Designing a minibinder against dTDP-4-dehydrorhamnose 3,5-epimerase

The surface that this binder covers on dTDP-4-dehydrorhamnose 3,5-epimerase from Shigella flexneri is made mostly of loops, with small contributions from a helix and a strand. Charged side chains lie there among prolines and other nonpolar groups. The binder has 64 residues and three helices.

Target sequence: MNVIKTEIPDVLIFEPKVFGDERGFFMESFNQKVFEEAVGRKVEFVQDNHSKSTKGVLRGLHYQLEPYAQGKLVRCVVGEVFDVAVDIRKSSPTFGKWVGVNLSAENKRQLWIPEGFAHGFCVLSDEAEFVYKTNNFYSKMQERGILWSDKSINIEWPVQNPLLSDKDINGQKFVDADYFI

Starting binder: MSDDDYELPSSLAPHLSSRTARAYVLAVRQMRKIHRRYERGEISEAEAQAEMDRVRRELERAVQ

A model of the two together, with the target as the first chain:
């Protein structure tokens, strides 16, 4: 397992070791001991999610407030996405900054997006299957959305006219959002 | 989830004083109690949201 710090140090890229040849491959896509050593704490994942989306679909920016704050370990198992984490911890030196990472079936990269971040992705391939683990359960009461195109965050999305849900079109401006402290 | 089992994630702790971190933990424990009252039908969704918002505002004031 190779672990890479992004420009926001709490956001980590995981690159699994892949074993194989032309017939196929094997990898440990998740190992609890290795993951917790890299993150530096215990993390109990309680929910796995799987979605399929078509080219140009954009989902985000999503998070949940306490007591349902979520850390997410995300990966793309079919196709390719541009995956984004936005720091919404008000006391953080990187508050309002973002990182973007290409995740694909080919590169097998995973992104750790801890509590205190908003998350989104857009689909670069014809379709993508996106899977992730969360360390807390879904809460409708605590879910929040920040506008994907917010000018103060200014994410450099590699798609011009994304396909969005009504909810994501109507996300909050960053300046009006609920933050972590 | 148990009220007393909450541990402050390391992603939130590095930028907080010990006093602020303690206030955060107490606030989350309060929010967990509010959520259980809602789950038991003791308060409405709107009442639970209002109480959680009050706890969140109190935390924000405590850390300024």
């Amino acid at each position: 397992m190779n672990v890479i710090k992004t420009e926001i140090p709490d956001v980590l890229i995981f690159e699994p070791k892949v074993f194989g040849d032309e017939r196929g491959f094997f990898m440990e896509s998740f190992n609890q001991k290795v993951f917790e050593e890299a993150v530096g704490r215990k993390v109990e994942f309680v929910q796995d999610n799987h979605s399929k989306s078509t080219k140009g679909v954009l989902r985000g920016l999503h998070y949940q407030l306490e007591p349902y704050a979520q850390g997410k370990l995300v990966r793309c198992v079919v196709g390719e996405v541009f995956d984004v984490a936005v720091d919404i911890r008000k006391s953080s030196p990187t508050f309002g900054k973002w990182v973007g990472v290409n995740l694909s079936a080919e590169n097998k990269r995973q992104l750790w997006i801890p509590e205190g971040f908003a998350h989104g992705f857009c689909v670069l391939s014809d379709e993508a299957e996106f899977v992730y683990k969360t360390n807390n359960f879904y809460s409708k009461m605590q879910e929040r959305g920040i506008l994907w195109s917010d000018k103060s965050i200014n994410i450099e999305w590699p798609v011009q006219n994304p396909l969005l849900s009504d909810k994501d079109i109507n996300g909050q401006k960053f300046v009006d959002a609920d933050y972590f402290i | 989830m148990s009220d007393d089992d909450y541990e402050l994630p390391s992603s939130l702790a590095p930028h907080l004083s010990s006093r602020t971190a303690r206030a955060y933990v107490l606030a989350v424990r309060q929010m967990r109690k509010i959520h259980r009252r809602y789950e038991r039908g003791e308060i409405s969704e709107a009442e639970a949201q209002a109480e959680m918002d009050r706890v969140r505002r109190e935390l924000e004031r405590a850390v300024q």

All structures and binding changes here are computed, not measured. Each variant is built on the running best, initially the starting binder, and compared with it. Substitutions are always in the binder and are carried forward only where stated.

1. The first variant combines p.Leu12Lys, p.Met31Arg, p.Glu45Ile and p.Arg56Asp. Leu12 rests against target Arg89, Glu115 and Phe180, Met31 against target Glu66 and Pro67, and Arg56 against target Leu65, while Glu45 grazes target Met141. Together these changes greatly decrease predicted affinity. No reliable bound arrangement emerges. Putting charges at two nonpolar contacts may be responsible, but the four effects cannot be separated.

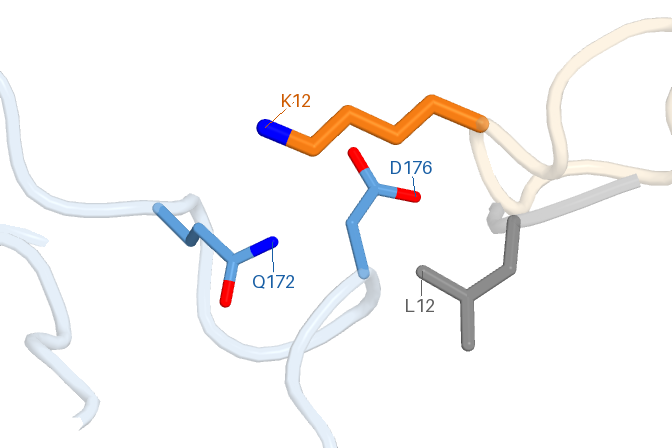
The p.Leu12Lys site, with the old binder laid onto the new pose, shows the old side chain in gray, the new in orange, and target Gln172 and Asp176 in blue. Throughout, dashed lines are the polar contacts of just the one model drawn; the description keeps to bonds found in a majority of the models.

2. Next come p.Tyr6Lys and p.Arg56Asn. Tyr6, in the opening loop, hydrogen-bonds to target Glu66, and Arg56, in helix 3, touches target Leu65 near the like-charged target Arg144. For this pair, predicted binding is lower. Neither new residue holds a lasting contact, so the lost interactions probably outweigh any relief of charge repulsion.

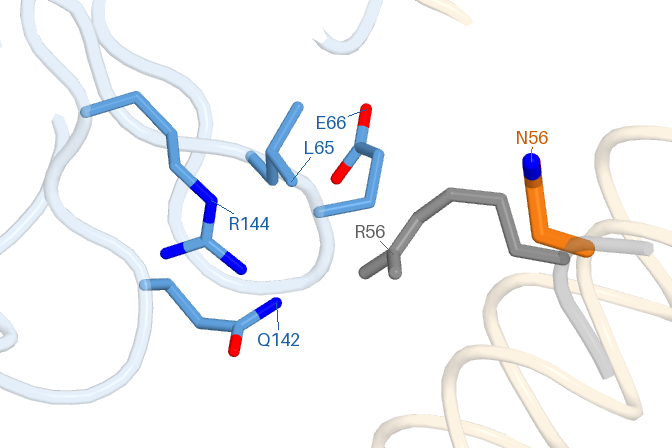
The p.Arg56Asn substitution is shown with target Leu65, Glu66, Gln142 and Arg144.

3. In helix 2, p.Met31Leu replaces a side chain lying against target Glu66 and Pro67. My reading of the prediction is that there is probably no real difference in affinity. Leucine touches the same two residues, which suggests that another nonpolar side chain of similar size can do methionine's job.

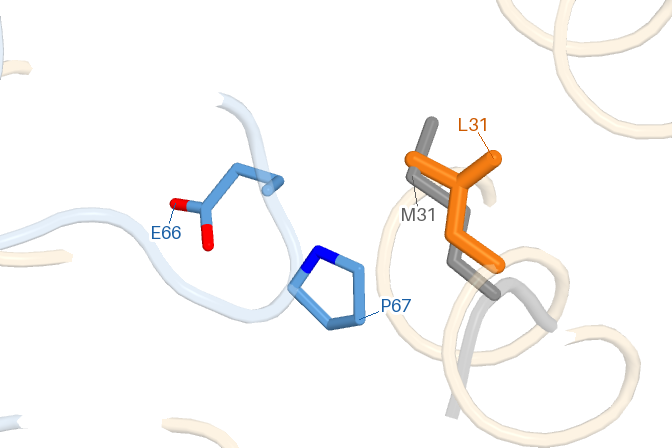
The p.Met31Leu substitution appears beside target Glu66 and Pro67.

4. One helical turn away, p.Val28Asn alters another residue that meets target Glu66 and Pro67. The computed verdict is destabilizing for binding. Asn28 hydrogen-bonds to target Glu66 but leaves Pro67, and binder Tyr24 loses its own hydrogen bond to that glutamate. The amide may simply displace an existing partner while sacrificing nonpolar contact.

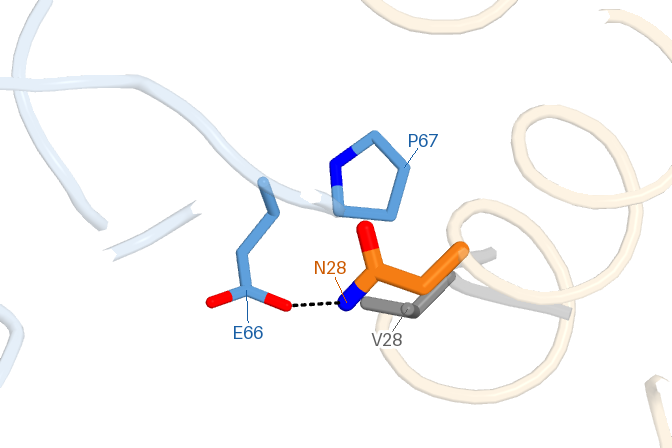
Target Glu66 and Pro67 are drawn with p.Val28Asn.

5. This variant pairs p.Ser11Gly with p.Met52Gln. Ser11, in helix 1, touches target Pro114, hydrogen-bonds to the backbone of target Glu115, and bonds through its own backbone to target Arg89. Met52, in helix 3, spans target Pro67 and Met141. The modelled outcome for binding is a decline. Gly11 keeps only the Arg89 bond, and Gln52 trades Met141 for a hydrogen bond to target Gln142. Either the missing serine side chain or the added polarity at 52 could be the cost.

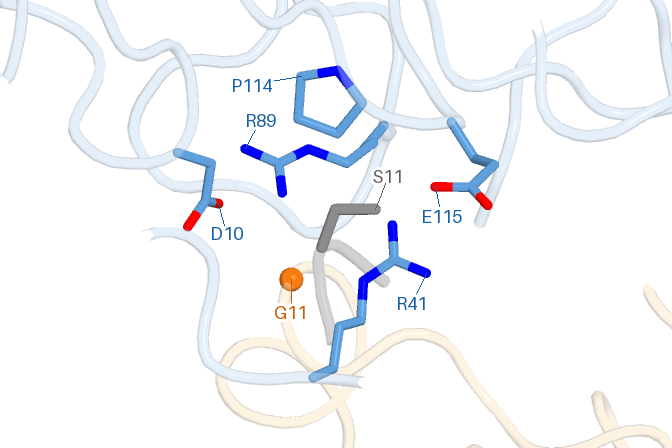
The p.Ser11Gly site is shown among target Asp10, Arg41, Arg89, Pro114 and Glu115.

6. Consider p.Ser17Glu with p.Tyr24Arg. Ser17 is a loop residue without a regular partner, while Tyr24, in helix 2, hydrogen-bonds to target Glu66 and lies against target Ile181. The binder is predicted to be far looser than the running best. Glu17 stays free, and Arg24 forms a salt bridge with Glu66 but gives up Ile181. Charge pairing may be a poor replacement for a ring that reaches both target residues.

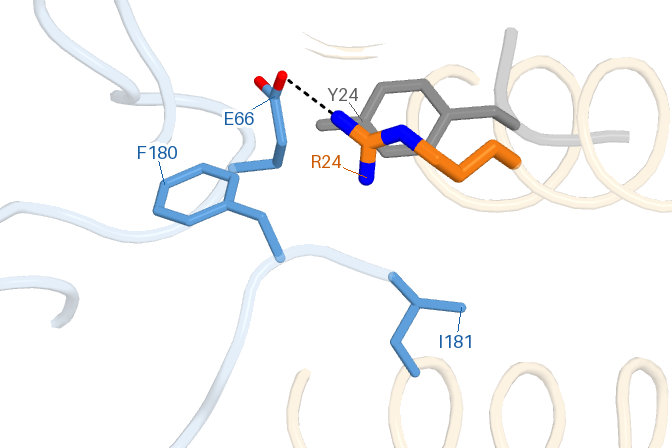
The p.Tyr24Arg substitution appears with target Glu66, Phe180 and Ile181.

7. With p.Met31His we return to the methionine over target Glu66 and Pro67. This change decreases the binder's predicted affinity. His31 keeps the proline contact and hydrogen-bonds to the glutamate's backbone. Since leucine is tolerated, the site seems to prefer a nonpolar side chain, perhaps because a polar ring pays more to shed its water.

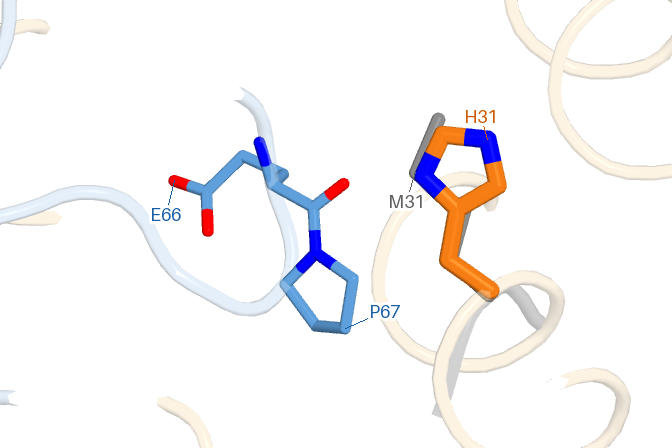
Target Glu66 and Pro67 are shown beside p.Met31His.

8. Two helix 2 substitutions follow, p.Val28Lys and p.Glu39Ile. Val28 sits on target Glu66 and Pro67, and Glu39 only brushes target Tyr68. For this variant, computed binding is lower. Lys28 retains both contacts and adds a salt bridge to Glu66, but binder Tyr6 loses its hydrogen bond there, and Ile39 has no stable partner. As with asparagine, a polar group at 28 may disturb the glutamate's other partners, although Ile39 could contribute.

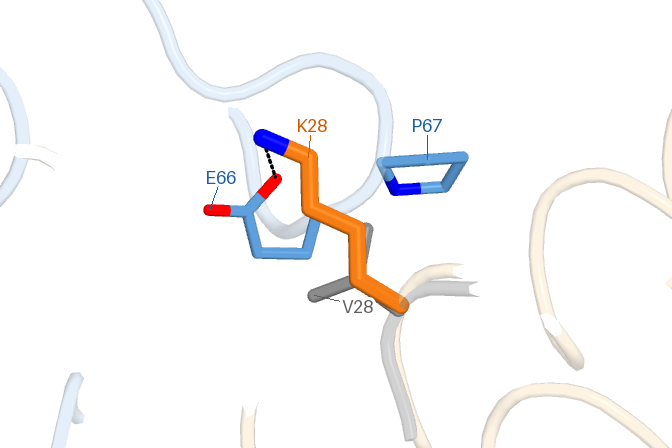
The p.Val28Lys substitution is drawn with target Glu66 and Pro67.

9. Here p.Ser10Asp accompanies p.Met52Tyr. Ser10 hydrogen-bonds to target Arg41, and Met52 contacts target Pro67 and Met141. I read the prediction as probably no real change in affinity. Asp10 touches Arg41 without the hydrogen bond, while Tyr52 extends to target Tyr68 and Gln142, hydrogen-bonding to the former. There appears to be room for a ring at 52, though losses elsewhere may offset its added contacts.

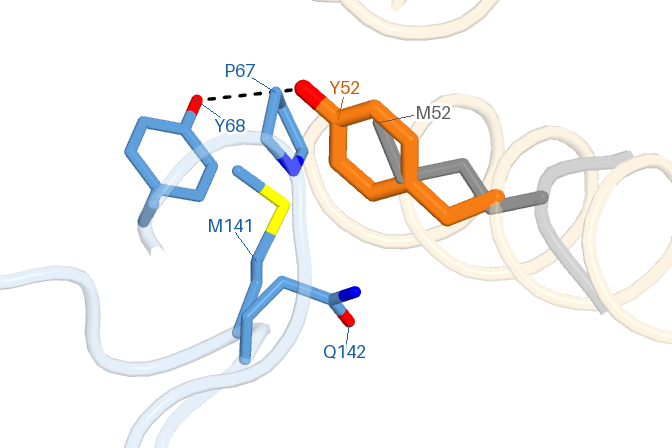
The p.Met52Tyr site is shown with target Pro67, Tyr68, Met141 and Gln142.

10. In helix 2, p.Arg32Met and p.Tyr38Glu replace residues resting on target Pro67 and Met141, respectively. The predicted verdict is neutral for binding. Met32 still meets the proline, whereas Glu38 falls out of contact. Neither the charge at 32 nor the ring at 38 seems essential.

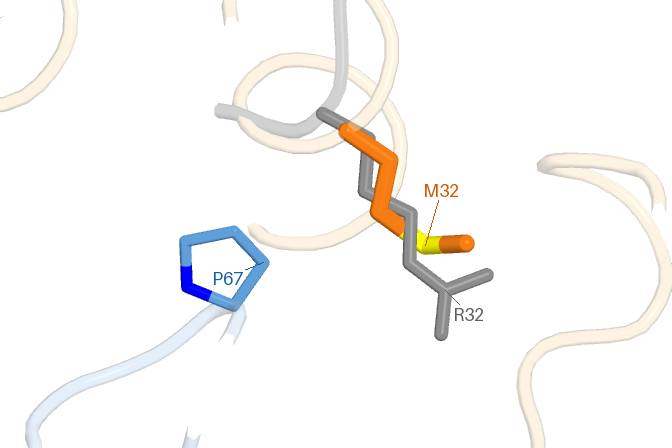
The p.Arg32Met substitution appears next to target Pro67.

11. This variant carries p.Met1Ile, p.Ser11Gly, p.His15Tyr and p.Tyr24Asn. Met1 has no settled contact, Ser11 meets target Arg89, Pro114 and Glu115, His15 covers the target loop from Ser91 to Pro93, and Tyr24 links target Glu66 and Ile181. The expected outcome for binding is a decline. Ile1 remains free and Tyr15 covers the same loop, but Gly11 keeps only Arg89 and Asn24 only Ile181. The losses at 11 and 24 are the likeliest causes, though neither is isolated.

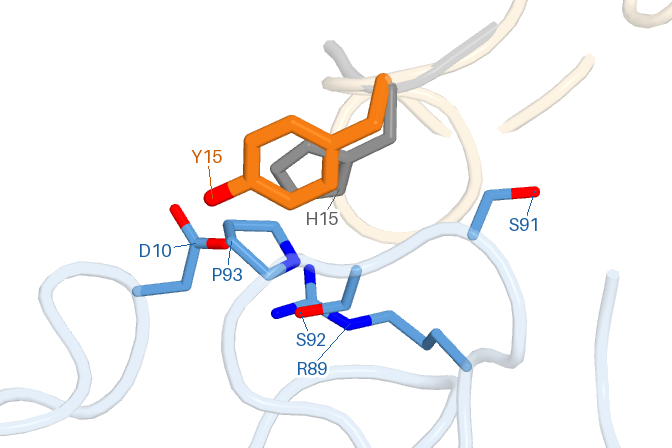
The p.His15Tyr site is drawn with target Asp10, Arg89, Ser91, Ser92 and Pro93.

12. On its own, p.Ser11Trp enlarges the residue beside target Arg89, Pro114 and Glu115. The modelled binder is likely looser than the running best. Trp11 reaches target Gly116 and Phe180 but leaves Pro114, and binder Pro9, Ser10 and Leu12 each lose a contact. The bulky ring probably shifts this whole stretch of the binder.

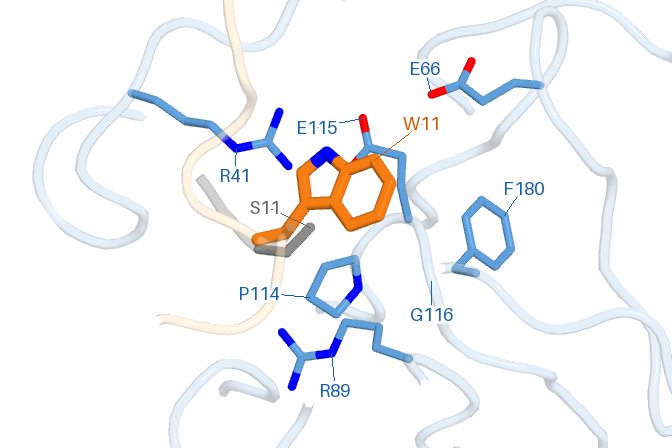
The p.Ser11Trp substitution is shown among target residues including Arg89, Pro114, Glu115, Gly116 and Phe180.

13. Now take p.Ser11Tyr, p.Tyr24His, p.Arg56Tyr and p.Leu59Met. Ser11 and Tyr24 hold the contacts just described, Arg56 touches target Leu65, and Leu59 touches target Ile181. These changes decrease the binder's computed affinity. Tyr11 leaves target Pro114 and hydrogen-bonds to target Glu66, which His24 hardly reaches. Tyr56 adds contacts with target Asp178 and Tyr179, and Met59 stays on Ile181. Bulk at 11 and shorter reach at 24 are plausible causes, but neither can be singled out.

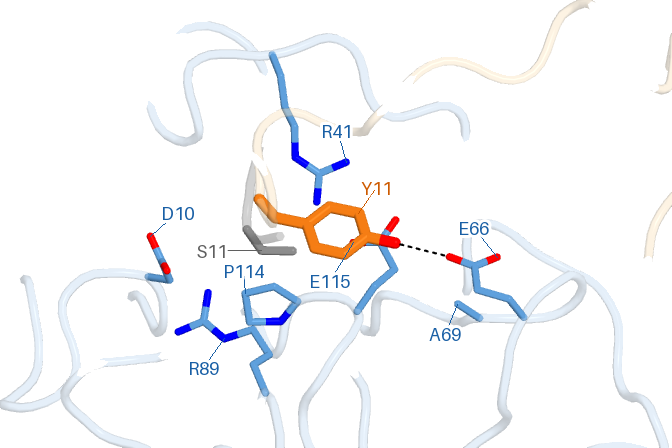
The p.Ser11Tyr site appears with target residues including Arg41, Glu66, Arg89, Pro114 and Glu115.

14. Just before helix 1, p.Pro9Trp replaces a loop residue lying against target Glu115. For this substitution, predicted binding is steady. Trp9 finds no lasting partner, and binder Tyr6, Ser10 and Ser11 lose hydrogen bonds, while binder Glu7 gains bonds to target Glu44 and Asn135. The loop seems able to exchange one set of interactions for another.

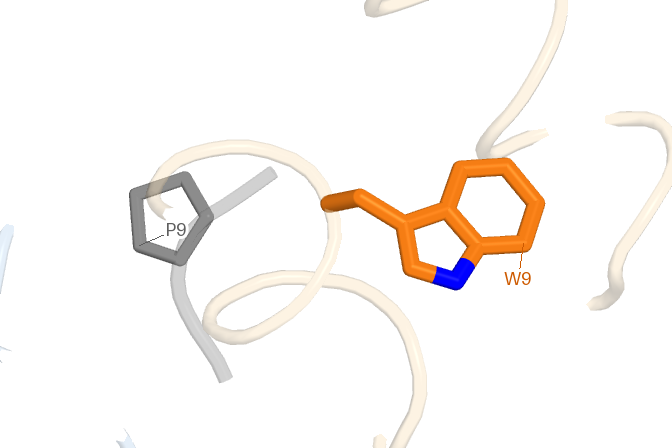
The p.Pro9Trp site is shown with the old binder laid onto the new pose and no target residue near enough to draw.

15. With p.Tyr38Trp, a larger ring replaces the one resting on target Met141. My reading is that modelled affinity probably stays much the same. Trp38 meets the same methionine. Taken with the earlier glutamate variant, this suggests that position 38 is permissive.

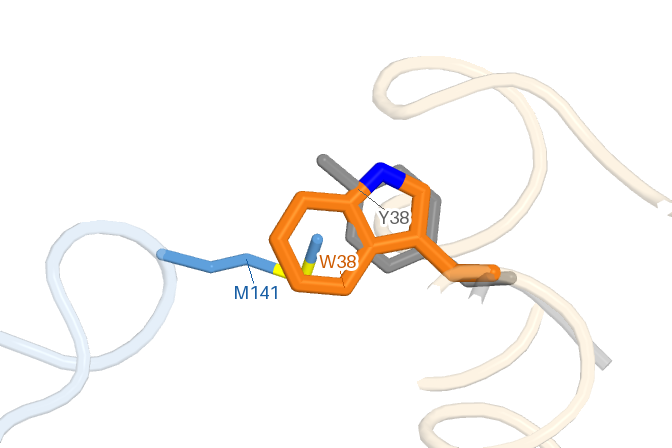
Target Met141 is drawn beside p.Tyr38Trp.

16. In helix 2, p.His35Gln comes with p.Glu39Asp. His35 lies against target Tyr68 and hydrogen-bonds to it, while Glu39 only skims it. The predicted verdict is stabilizing for binding, and both substitutions enter the running best. Gln35 touches Tyr68 without the hydrogen bond, and Asp39 makes no persistent contact. The contacts do not explain the gain, and neither substitution can be credited alone.

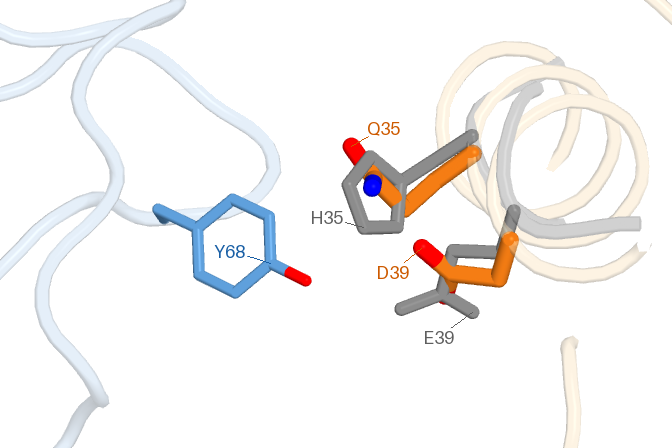
The p.His35Gln and p.Glu39Asp substitutions are shown with target Tyr68.

17. In helix 1, p.Pro14Lys replaces a residue that scarcely reaches target Asp10 and Arg89. The computed outcome for binding is an improvement, and the substitution is carried forward. Lys14 lies against target Asp10 and forms a salt bridge with it. The long, positive side chain probably helps by engaging an acid that proline left largely unused.

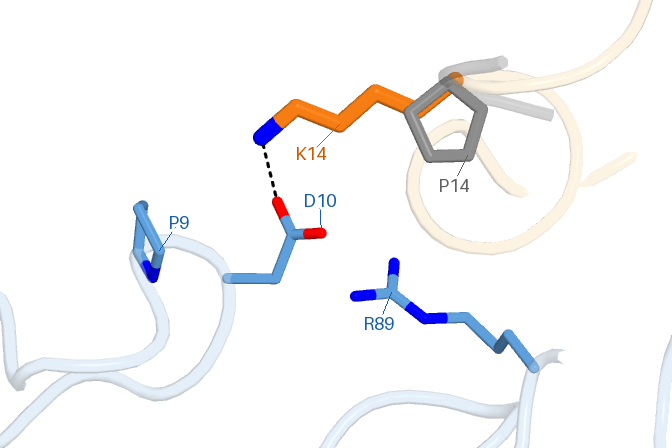
The p.Pro14Lys substitution appears with target Pro9, Asp10 and Arg89.

18. This variant combines p.Ala23Leu, p.Met31Leu, p.Ser44Thr and p.Met52Phe. Ala23 and Ser44 lack regular target contacts, Met31 covers target Glu66 and Pro67, and Met52 now touches only that proline. The binder is predicted to be slightly tighter than the running best, and all four are kept. Leu23 and Thr44 remain unengaged, Leu31 preserves its contacts, and Phe52 settles against target Met141 and Gln142. The ring is a plausible contributor, since Leu31 alone was neutral, but its effect is not isolated.

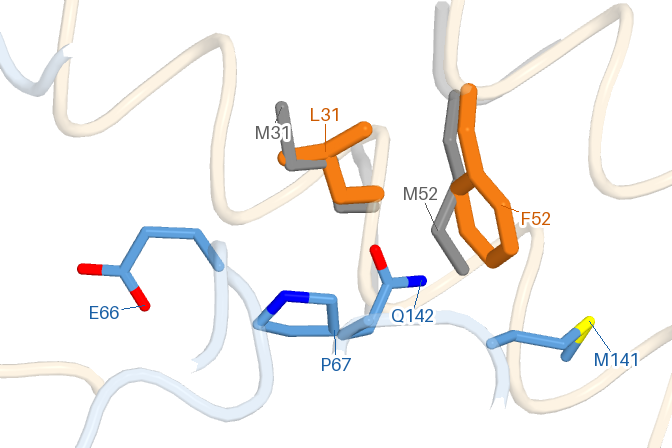
The p.Met31Leu and p.Met52Phe substitutions are drawn with target Glu66, Pro67, Met141 and Gln142.

19. Here the substitutions are p.Ser10Trp, p.Arg32Tyr, p.Gln49Glu and p.Arg56Val. Ser10 now just grazes target Arg41, Arg32 rests on target Pro67, and Gln49 brushes target Met141 and Arg144. Arg56 touches target Leu65 and now hydrogen-bonds to target Gln142 and the Glu66 backbone. These changes sharply decrease predicted affinity. Trp10 remains marginal, Tyr32 adds a bond to the Pro67 backbone, and Glu49 meets Met141, but Val56 loses all the arginine's contacts. That loss is the leading suspect, as every variant replacing Arg56 fares worse, although none changes it alone.

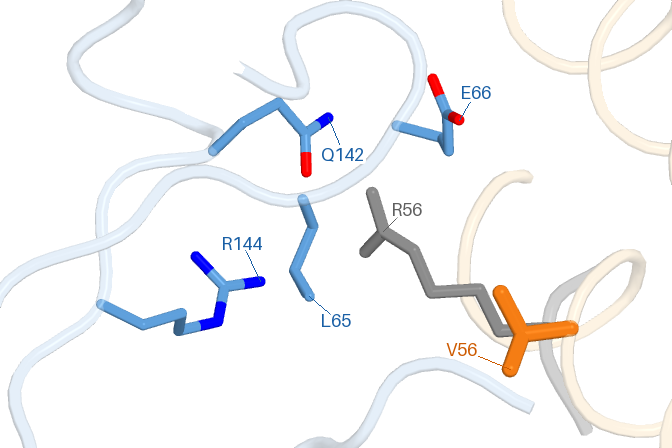
The p.Arg56Val site is shown with target Leu65, Glu66, Gln142 and Arg144.

The overall best is variant 18, which carries p.Pro14Lys, p.Ala23Leu, p.Met31Leu, p.His35Gln, p.Glu39Asp, p.Ser44Thr and p.Met52Phe. It is predicted to bind far better than the starting binder, and its interface is modelled with confidence.

Final binder: MSDDDYELPSSLAKHLSSRTARLYVLAVRQLRKIQRRYDRGEITEAEAQAEFDRVRRELERAVQ

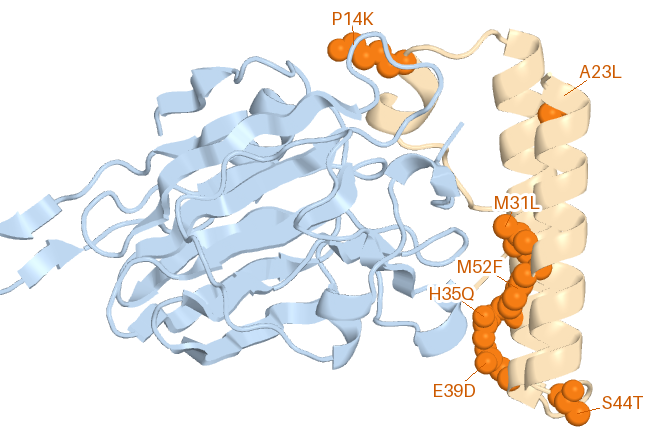
The whole final complex has the target in pale blue, the binder in pale orange, and side chains that differ from the start as orange spheres.

The predictions favor a binder centered on target Glu66 and Pro67, with binder Tyr6 and Tyr24 supplying hydrogen bonds and nonpolar side chains at 28 and 31 supplying packing. Around helix 1, they favor a small serine at 11, leucine at 12, and a lysine at 14 to pair with target Asp10, the only gain traced to a single substitution. Binder His15 covers the target loop at Ser91 to Pro93, and binder Leu16, Leu59 and Val63 gather on target Ile181.

Less certainly, because the evidence comes from combined substitutions, the predictions favor keeping binder Arg56, placing phenylalanine at 52 against target Met141 and Gln142, and using Gln35 with Asp39. Binder positions 9 and 38 appear tolerant. The changes to avoid, by these predictions, are glycine or bulky rings at 11, polar or charged groups at 28 and 31, and replacement of Tyr24 or Arg56, even when the new residue offers a hydrogen bond or salt bridge of its own.